# Mutating a minibinder against a DUF1398 protein

The surface our binder covers lies near the N-terminus of a DUF1398 domain-containing protein from Alphaproteobacteria. It consists of two helical stretches and the short loop between them, and it mixes small hydrophobic side chains with polar and acidic ones.

Here is the target: MNEDFRLTAQNCMQAAHSGALSFPEIVGTLMQAGFEGYTVDFRCGEVTYYHSSGAIARFADALGEGKVAENFGVEEIRAAIAEAQALLPGYTYAGFCQKVRSAGCAAYHVSIVGRRAVYFGKTGECHVEYFPQQG

And here is our starting minibinder, 79 residues long: DDDDDDDDGDGDKKNKKKFVKMLRALIRFFNDLARIVPELIEEARENGEDEEFIEALARLYKALLKIALALMAIKKKNQ

The two are predicted to dock like this:
């Protein structure tokens, strides 16, 4: 049974929702637990975590679920990402989700293996946000 | 000079199975405890607790997750 990694993923999702961990801390935790990445789908309201063993942990994401705009606005998406990474005062996960959905983001995939996040629109357009390089 | 890995009686495998079961229980315990802390942080913010207390809860949360990760790594080595 893959209960251990499911519990880790659940805590990371809760940490993202509450702001208890920064994005780098979430990625670091998932990486140490053996995750390859995760996908947030705003239209079906789910988050799916992919473990290197092939096991999958999937959770409902009611805070993320919502209407997605038709047009894909890269600059608005980049601004929302910057707020989330900095955990600015007033930041919430629900607010981040609303901003990227309003900018046309239907889903995003965080690849720990690829050290990047890919944001997808209903148009097939995407934006790649690379993890910061470490010196 | 130690042949414990060749002492392949049921005792050594039982000891490893027991150890792994203990690790699994501890991993569950620390993850379950960690799950409470973000809600406690939100309650503390709503109650107007000072930032030192909220930061202490955040540190507790991170420590609980790190302990669970360390136990998972040890369990993986023993499986």

The binder meets this surface with its second and third helices. Every structure and binding outcome you will see is a computed prediction, and none comes from an assay. We compare each variant with the baseline, the best design up to that point.

## 1. A34L and L65I

At first look, A34L with L65I seems neutral for predicted binding. On helix 2, the new Leu34 only grazes the target's Asn11 and Gln14. On helix 3, Ile65 rests against Gln14 and Ala15, where leucine lay against Asn11 and Leu21. The binder docks differently, so this is more than a local swap. We keep the baseline.

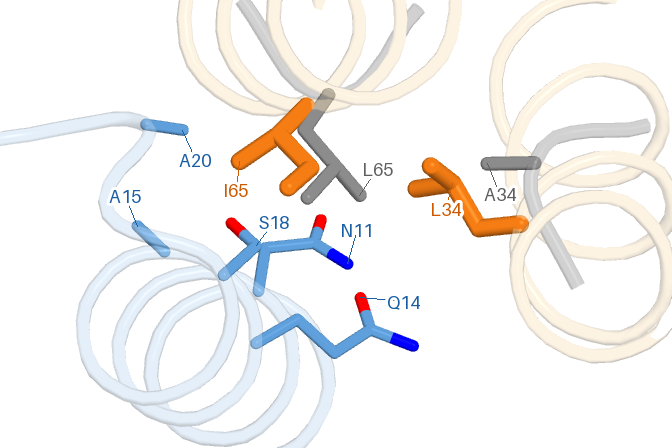
L65I and A34L near target Asn11, Gln14 and Ala15, with the old binder laid onto the new pose, old side chains in gray, new ones in orange and target residues in blue. In every panel, a dashed line is a polar contact in that particular model; the text goes by what most predictions agree on, which may be fewer bonds.

## 2. R45G

Compared with the baseline, the binder carrying R45G shows essentially no change in predicted affinity. This helix 2 arginine only brushes the target's Ser18, and glycine makes no lasting contact, so there is presumably little to lose here. The baseline stands.

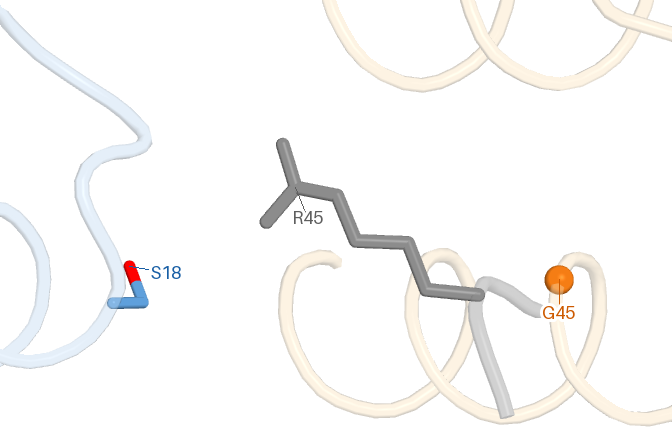
R45G beside target Ser18.

## 3. Y61A and K75R

Introducing Y61A and K75R into helix 3 decreases predicted affinity. In the baseline, Tyr61 hydrogen-bonds to the backbone of the target's Asn11 and covers Ala15, Ala20 and Leu21, while Lys75 forms a salt bridge with Asp4. The variant has no reliable pose. Losing the ring is a plausible cause, but we cannot separate the two mutations, and we keep neither.

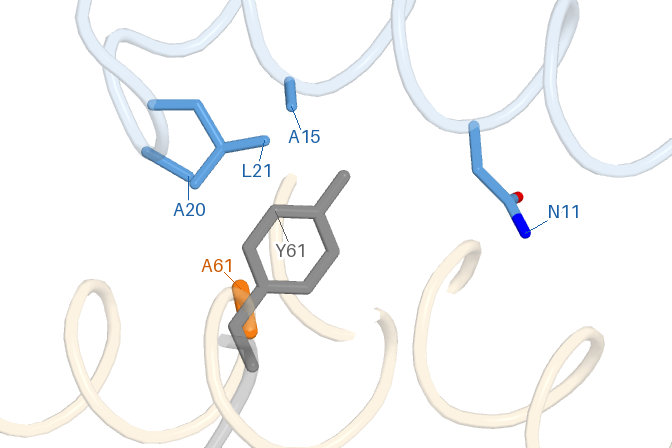
Y61A with target Asn11, Ala15, Ala20 and Leu21.

## 4. L65T

In the L65T variant, the modelled interaction is weakened. The binder's Leu65 sits against the target's Asn11 and Leu21, and with threonine we get no dependable pose. Isoleucine was tolerated alongside A34L, which suggests that threonine is too small or too polar. Leucine stays.

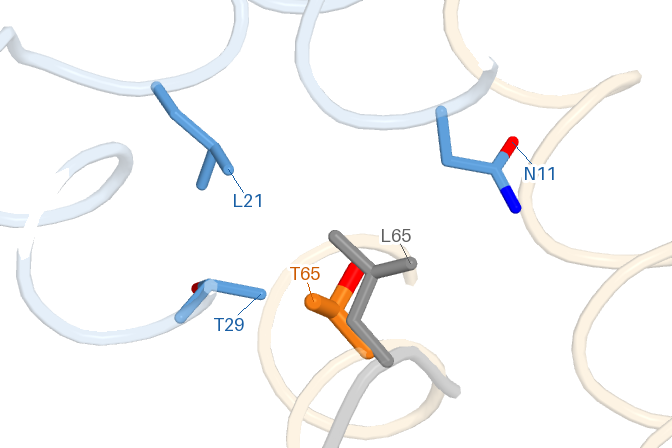
L65T laid onto the earlier pose, near target Asn11, Leu21 and Thr29.

## 5. I27D

I27D yields what is predicted to be a looser binder. Ile27, on helix 2, leans on the target's Asp4. The variant cannot be placed with confidence, but aspartate would bring one negative charge up to another, so repulsion is a reasonable guess. We keep isoleucine.

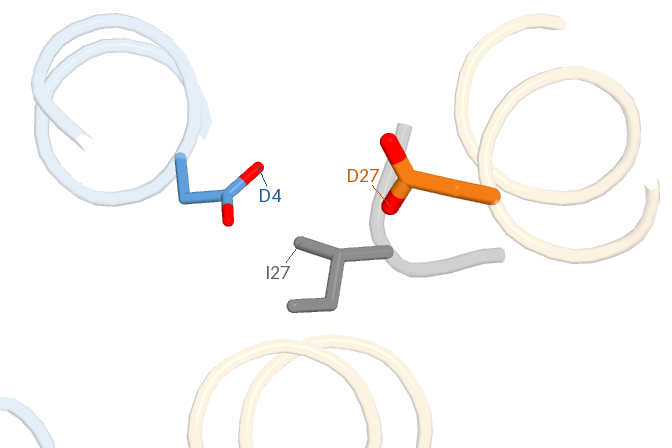
I27D beside target Asp4.

## 6. L69F

We estimate that L69F leaves binding about the same. On helix 3, Leu69 touches the target's Thr29, Gln32 and Ala33, whereas phenylalanine touches Thr8, Asn11 and Thr29 in a shifted pose. The binder's Met72 gains contact with Leu7, but its Ile27 leaves Asp4, and its Asn31 loses Leu7 and a backbone hydrogen bond with Asn11. Gains and losses apparently cancel, and the baseline stays.

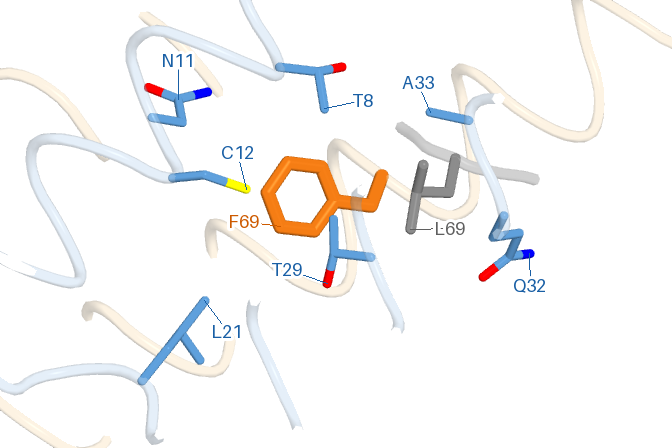
L69F among target Thr8, Asn11, Thr29, Gln32 and Ala33.

## 7. N31F and R35S

N31F with R35S seems to help predicted binding greatly. Both are on helix 2. Asn31 touched the target's Leu7 and hydrogen-bonded to Asn11; Phe31 gives up those bonds and lies against Leu7 and Thr8. Arg35 bonded to Gln10 and reached Gln14, while Ser35 merely skims Asn11 and Gln14.

So we lose hydrogen bonds and still come out ahead. A ring may suit that nonpolar patch better than an amide, though neither mutation is tested alone. This pair becomes the baseline.

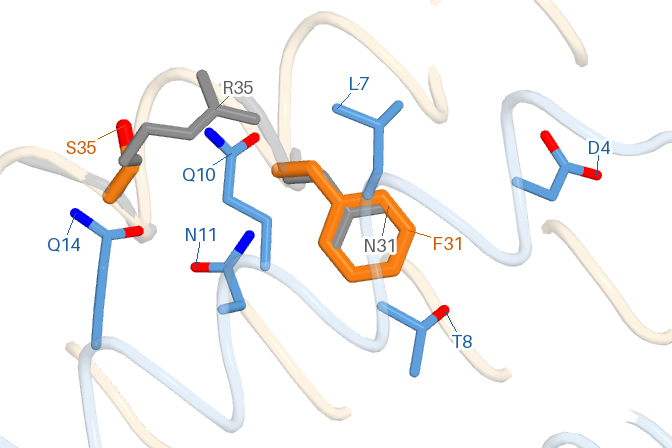
N31F and R35S with target Leu7, Thr8, Gln10, Asn11 and Gln14.

## 8. K75Y

Against this new baseline, the binder carrying K75Y shows a large loss of predicted affinity. Tyrosine has no positive charge to continue the salt bridge from the binder's Lys75 to the target's Asp4, and no trustworthy pose emerges. That pairing probably helps hold this end of helix 3, so lysine stays.

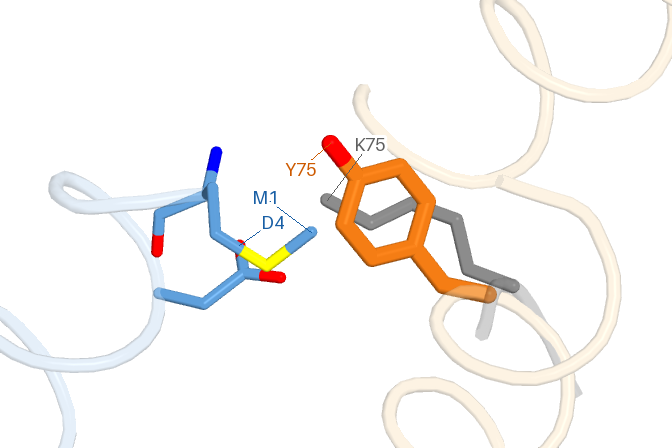
K75Y laid onto the earlier pose, near target Met1 and Asp4.

## 9. A58K

Introducing A58K increases predicted affinity. Ala58, on helix 3, has no lasting contact with the target. Lysine reaches the loop, hydrogen-bonding to the backbone of Gly19 and lying against Ala20. Its length and terminal amine seem well suited to an exposed backbone. Elsewhere, the binder's Leu65 picks up Leu21 and its Met72 lets go of Phe5. We carry A58K forward.

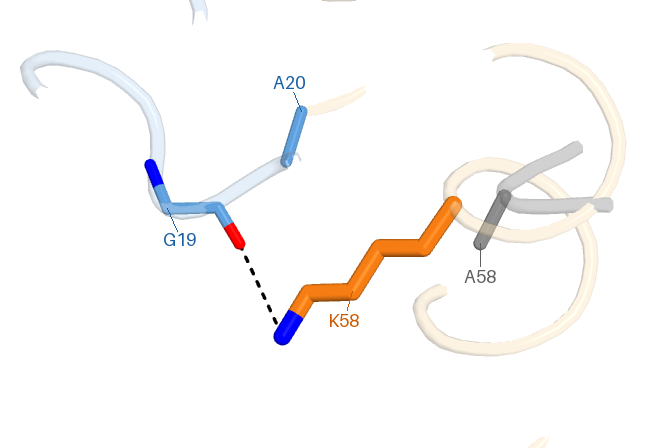
A58K with target Gly19 and Ala20.

## 10. E39A

In the E39A variant, the predicted interaction is preserved. Neither glutamate nor alanine at this helix 2 position stays in touch with the target, which likely explains the indifference. The baseline is unchanged.

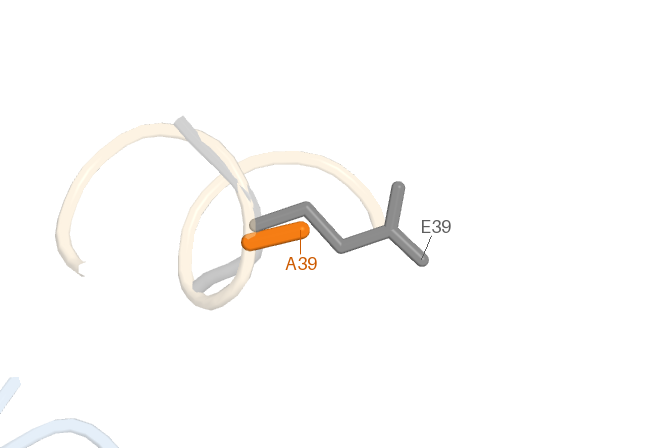
E39A, with no target residue close enough to draw.

## 11. K62H and K75R

K62H and K75R, both on helix 3, yield a much looser binder in the prediction. His62 still touches the target's Leu21 and Glu25, but histidine is mostly uncharged, and lysine's salt bridge to Glu25 disappears. Arg75 keeps the bridge to Asp4. The binder's Leu65 also loses Leu21, while its Leu69 gains Ala33.

The missing bridge is an obvious suspect. Notice, though, that K75R appears in two weakened variants and never alone, so we cannot clear it. We keep both lysines.

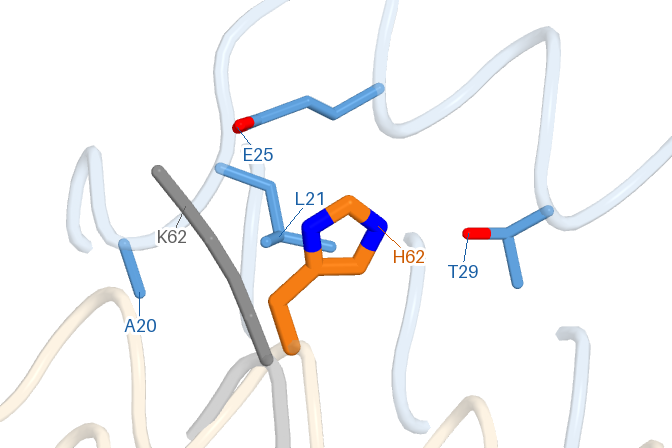
K62H with target Ala20, Leu21, Glu25 and Thr29.

## 12. Y61R

We estimate that Y61R sharply diminishes binding. The binder's Tyr61 hydrogen-bonds to the target's Asn11 and covers Ala15, Ala20 and Leu21; with arginine, the pose becomes uncertain. A flexible, charged side chain is probably a poor substitute for a ring on that nonpolar patch. Tyrosine remains.

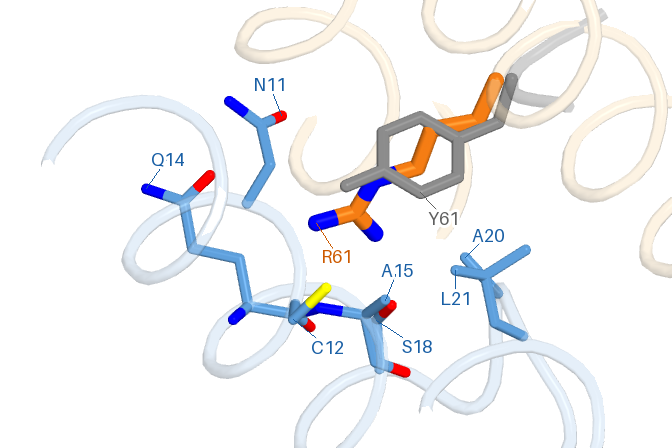
Y61R laid onto the earlier pose, near target Asn11, Ala15, Ala20 and Leu21.

## 13. P38S

P38S seems to help predicted binding. Pro38, on helix 2, rests on the target's Gln14, whereas serine hydrogen-bonds to Ser18. Its binder neighbours engage too: Phe31 makes a backbone hydrogen bond with Asn11, Ser35 bonds to Gln14, and Ile41 meets Ser18, although Leu65 loses Asn11. Removing a proline may let the helix settle more closely along the target. This is our new baseline.

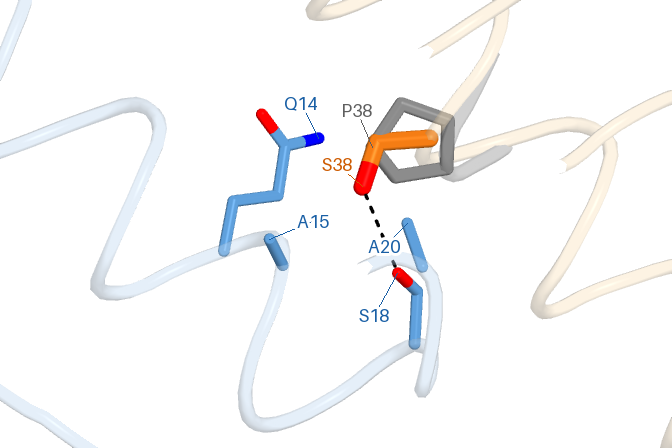
P38S with target Gln14, Ala15, Ser18 and Ala20.

## 14. I41S

Relative to that baseline, the binder carrying I41S shows a steep drop in predicted affinity. Ile41, on helix 2, fits against the target's Ser18 and Ala20, and the serine variant has no convincing pose. Serine is presumably too small and polar to fill that space. We retain isoleucine.

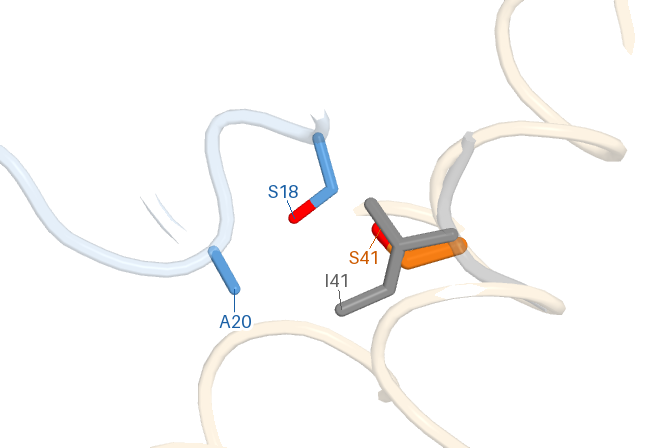
I41S laid onto the earlier pose, near target Ser18 and Ala20.

## 15. Y61F

Introducing Y61F leaves predicted affinity about unchanged. Phenylalanine loses tyrosine's hydrogen bonds to the target's Asn11 but still touches it, along with Ala15, Ala20 and Leu21. The binder's Ser35 gains a backbone bond with Asn11 and its Lys58 leans on Gly19, while its Ser38 loses the Ser18 bond and its Ile41 leaves Ala20. Taken with the alanine and arginine variants, this suggests the ring matters more than the hydroxyl. The baseline keeps tyrosine.

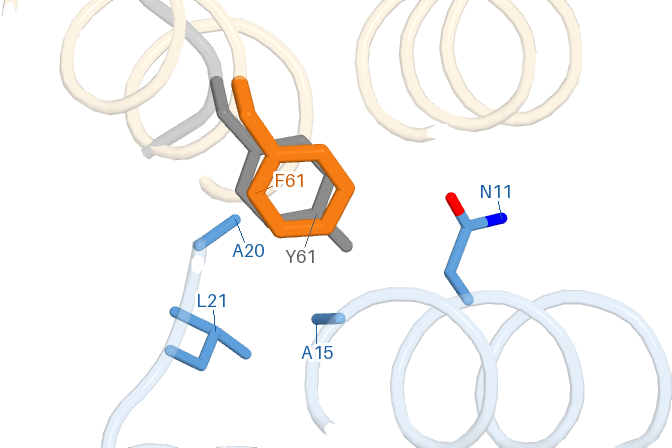
Y61F with target Asn11, Ala15, Ala20 and Leu21.

## 16. S35T and I41W

With S35T and I41W, the modelled interaction is greatly weakened. Thr35 loses serine's hydrogen bond to the target's Gln14 and only grazes Asn11. Trp41 adds Gly19 to isoleucine's contacts with Ser18 and Ala20. The binder's Leu65 regains Asn11, but helix 2 loses hydrogen bonds from Phe31 to Asn11, Ser38 to Ser18, and Arg45 to the His17 backbone. The added bulk may pry the helix away, though either mutation could be responsible. We keep neither.

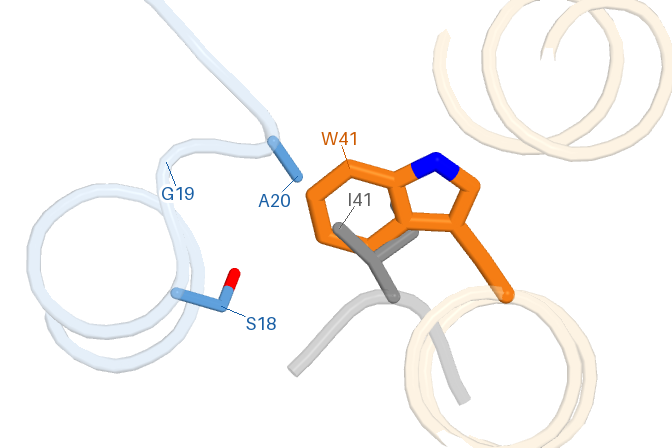
I41W with target Ser18, Gly19 and Ala20.

## What this target wants

Our best design is variant 13, carrying N31F, R35S, P38S and A58K. It is predicted to bind far better than the start, with a confidently modelled interface.

Its sequence is: DDDDDDDDGDGDKKNKKKFVKMLRALIRFFFDLASIVSELIEEARENGEDEEFIEALKRLYKALLKIALALMAIKKKNQ

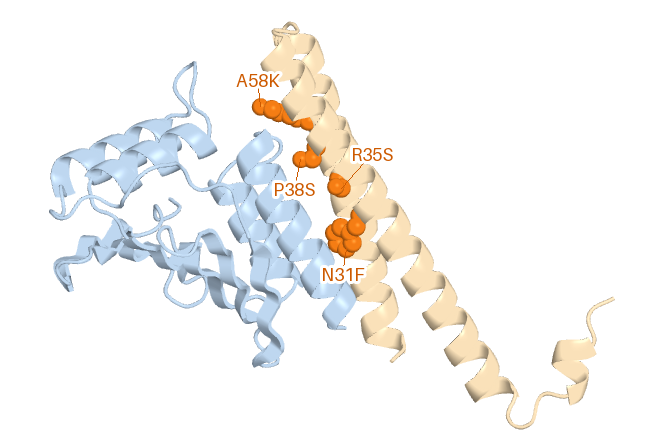
The final complex, with the target in pale blue, the binder in pale orange and the side chains that differ from the start as orange spheres.

Along binder helix 2, the predictions favor phenylalanine at 31 over the target's Leu7 and Thr8, together with serine at 35 beside Gln14. They also favor serine at 38 bonding to Ser18, and a medium-sized hydrophobe at 41 against Ser18 and Ala20.

Along helix 3, they favor an aromatic ring at 61 over the target's Ala15, Ala20 and Leu21, and an aliphatic side chain such as leucine at 65. Lysines complete this face, with 58 reaching the Gly19 backbone, 62 pairing with Glu25 and 75 pairing with Asp4.

The predictions argue against an acid at binder position 27 facing the target's Asp4, small polar residues at 41 or 65, arginine at 61, and giving up either lysine salt bridge. Added bulk at 35 and 41 together also fares poorly. Binder positions 39 and 69 look more forgiving, as does 45 in the starting design, although Arg45 ends up bonding to the backbone of the target's His17 and Ser18.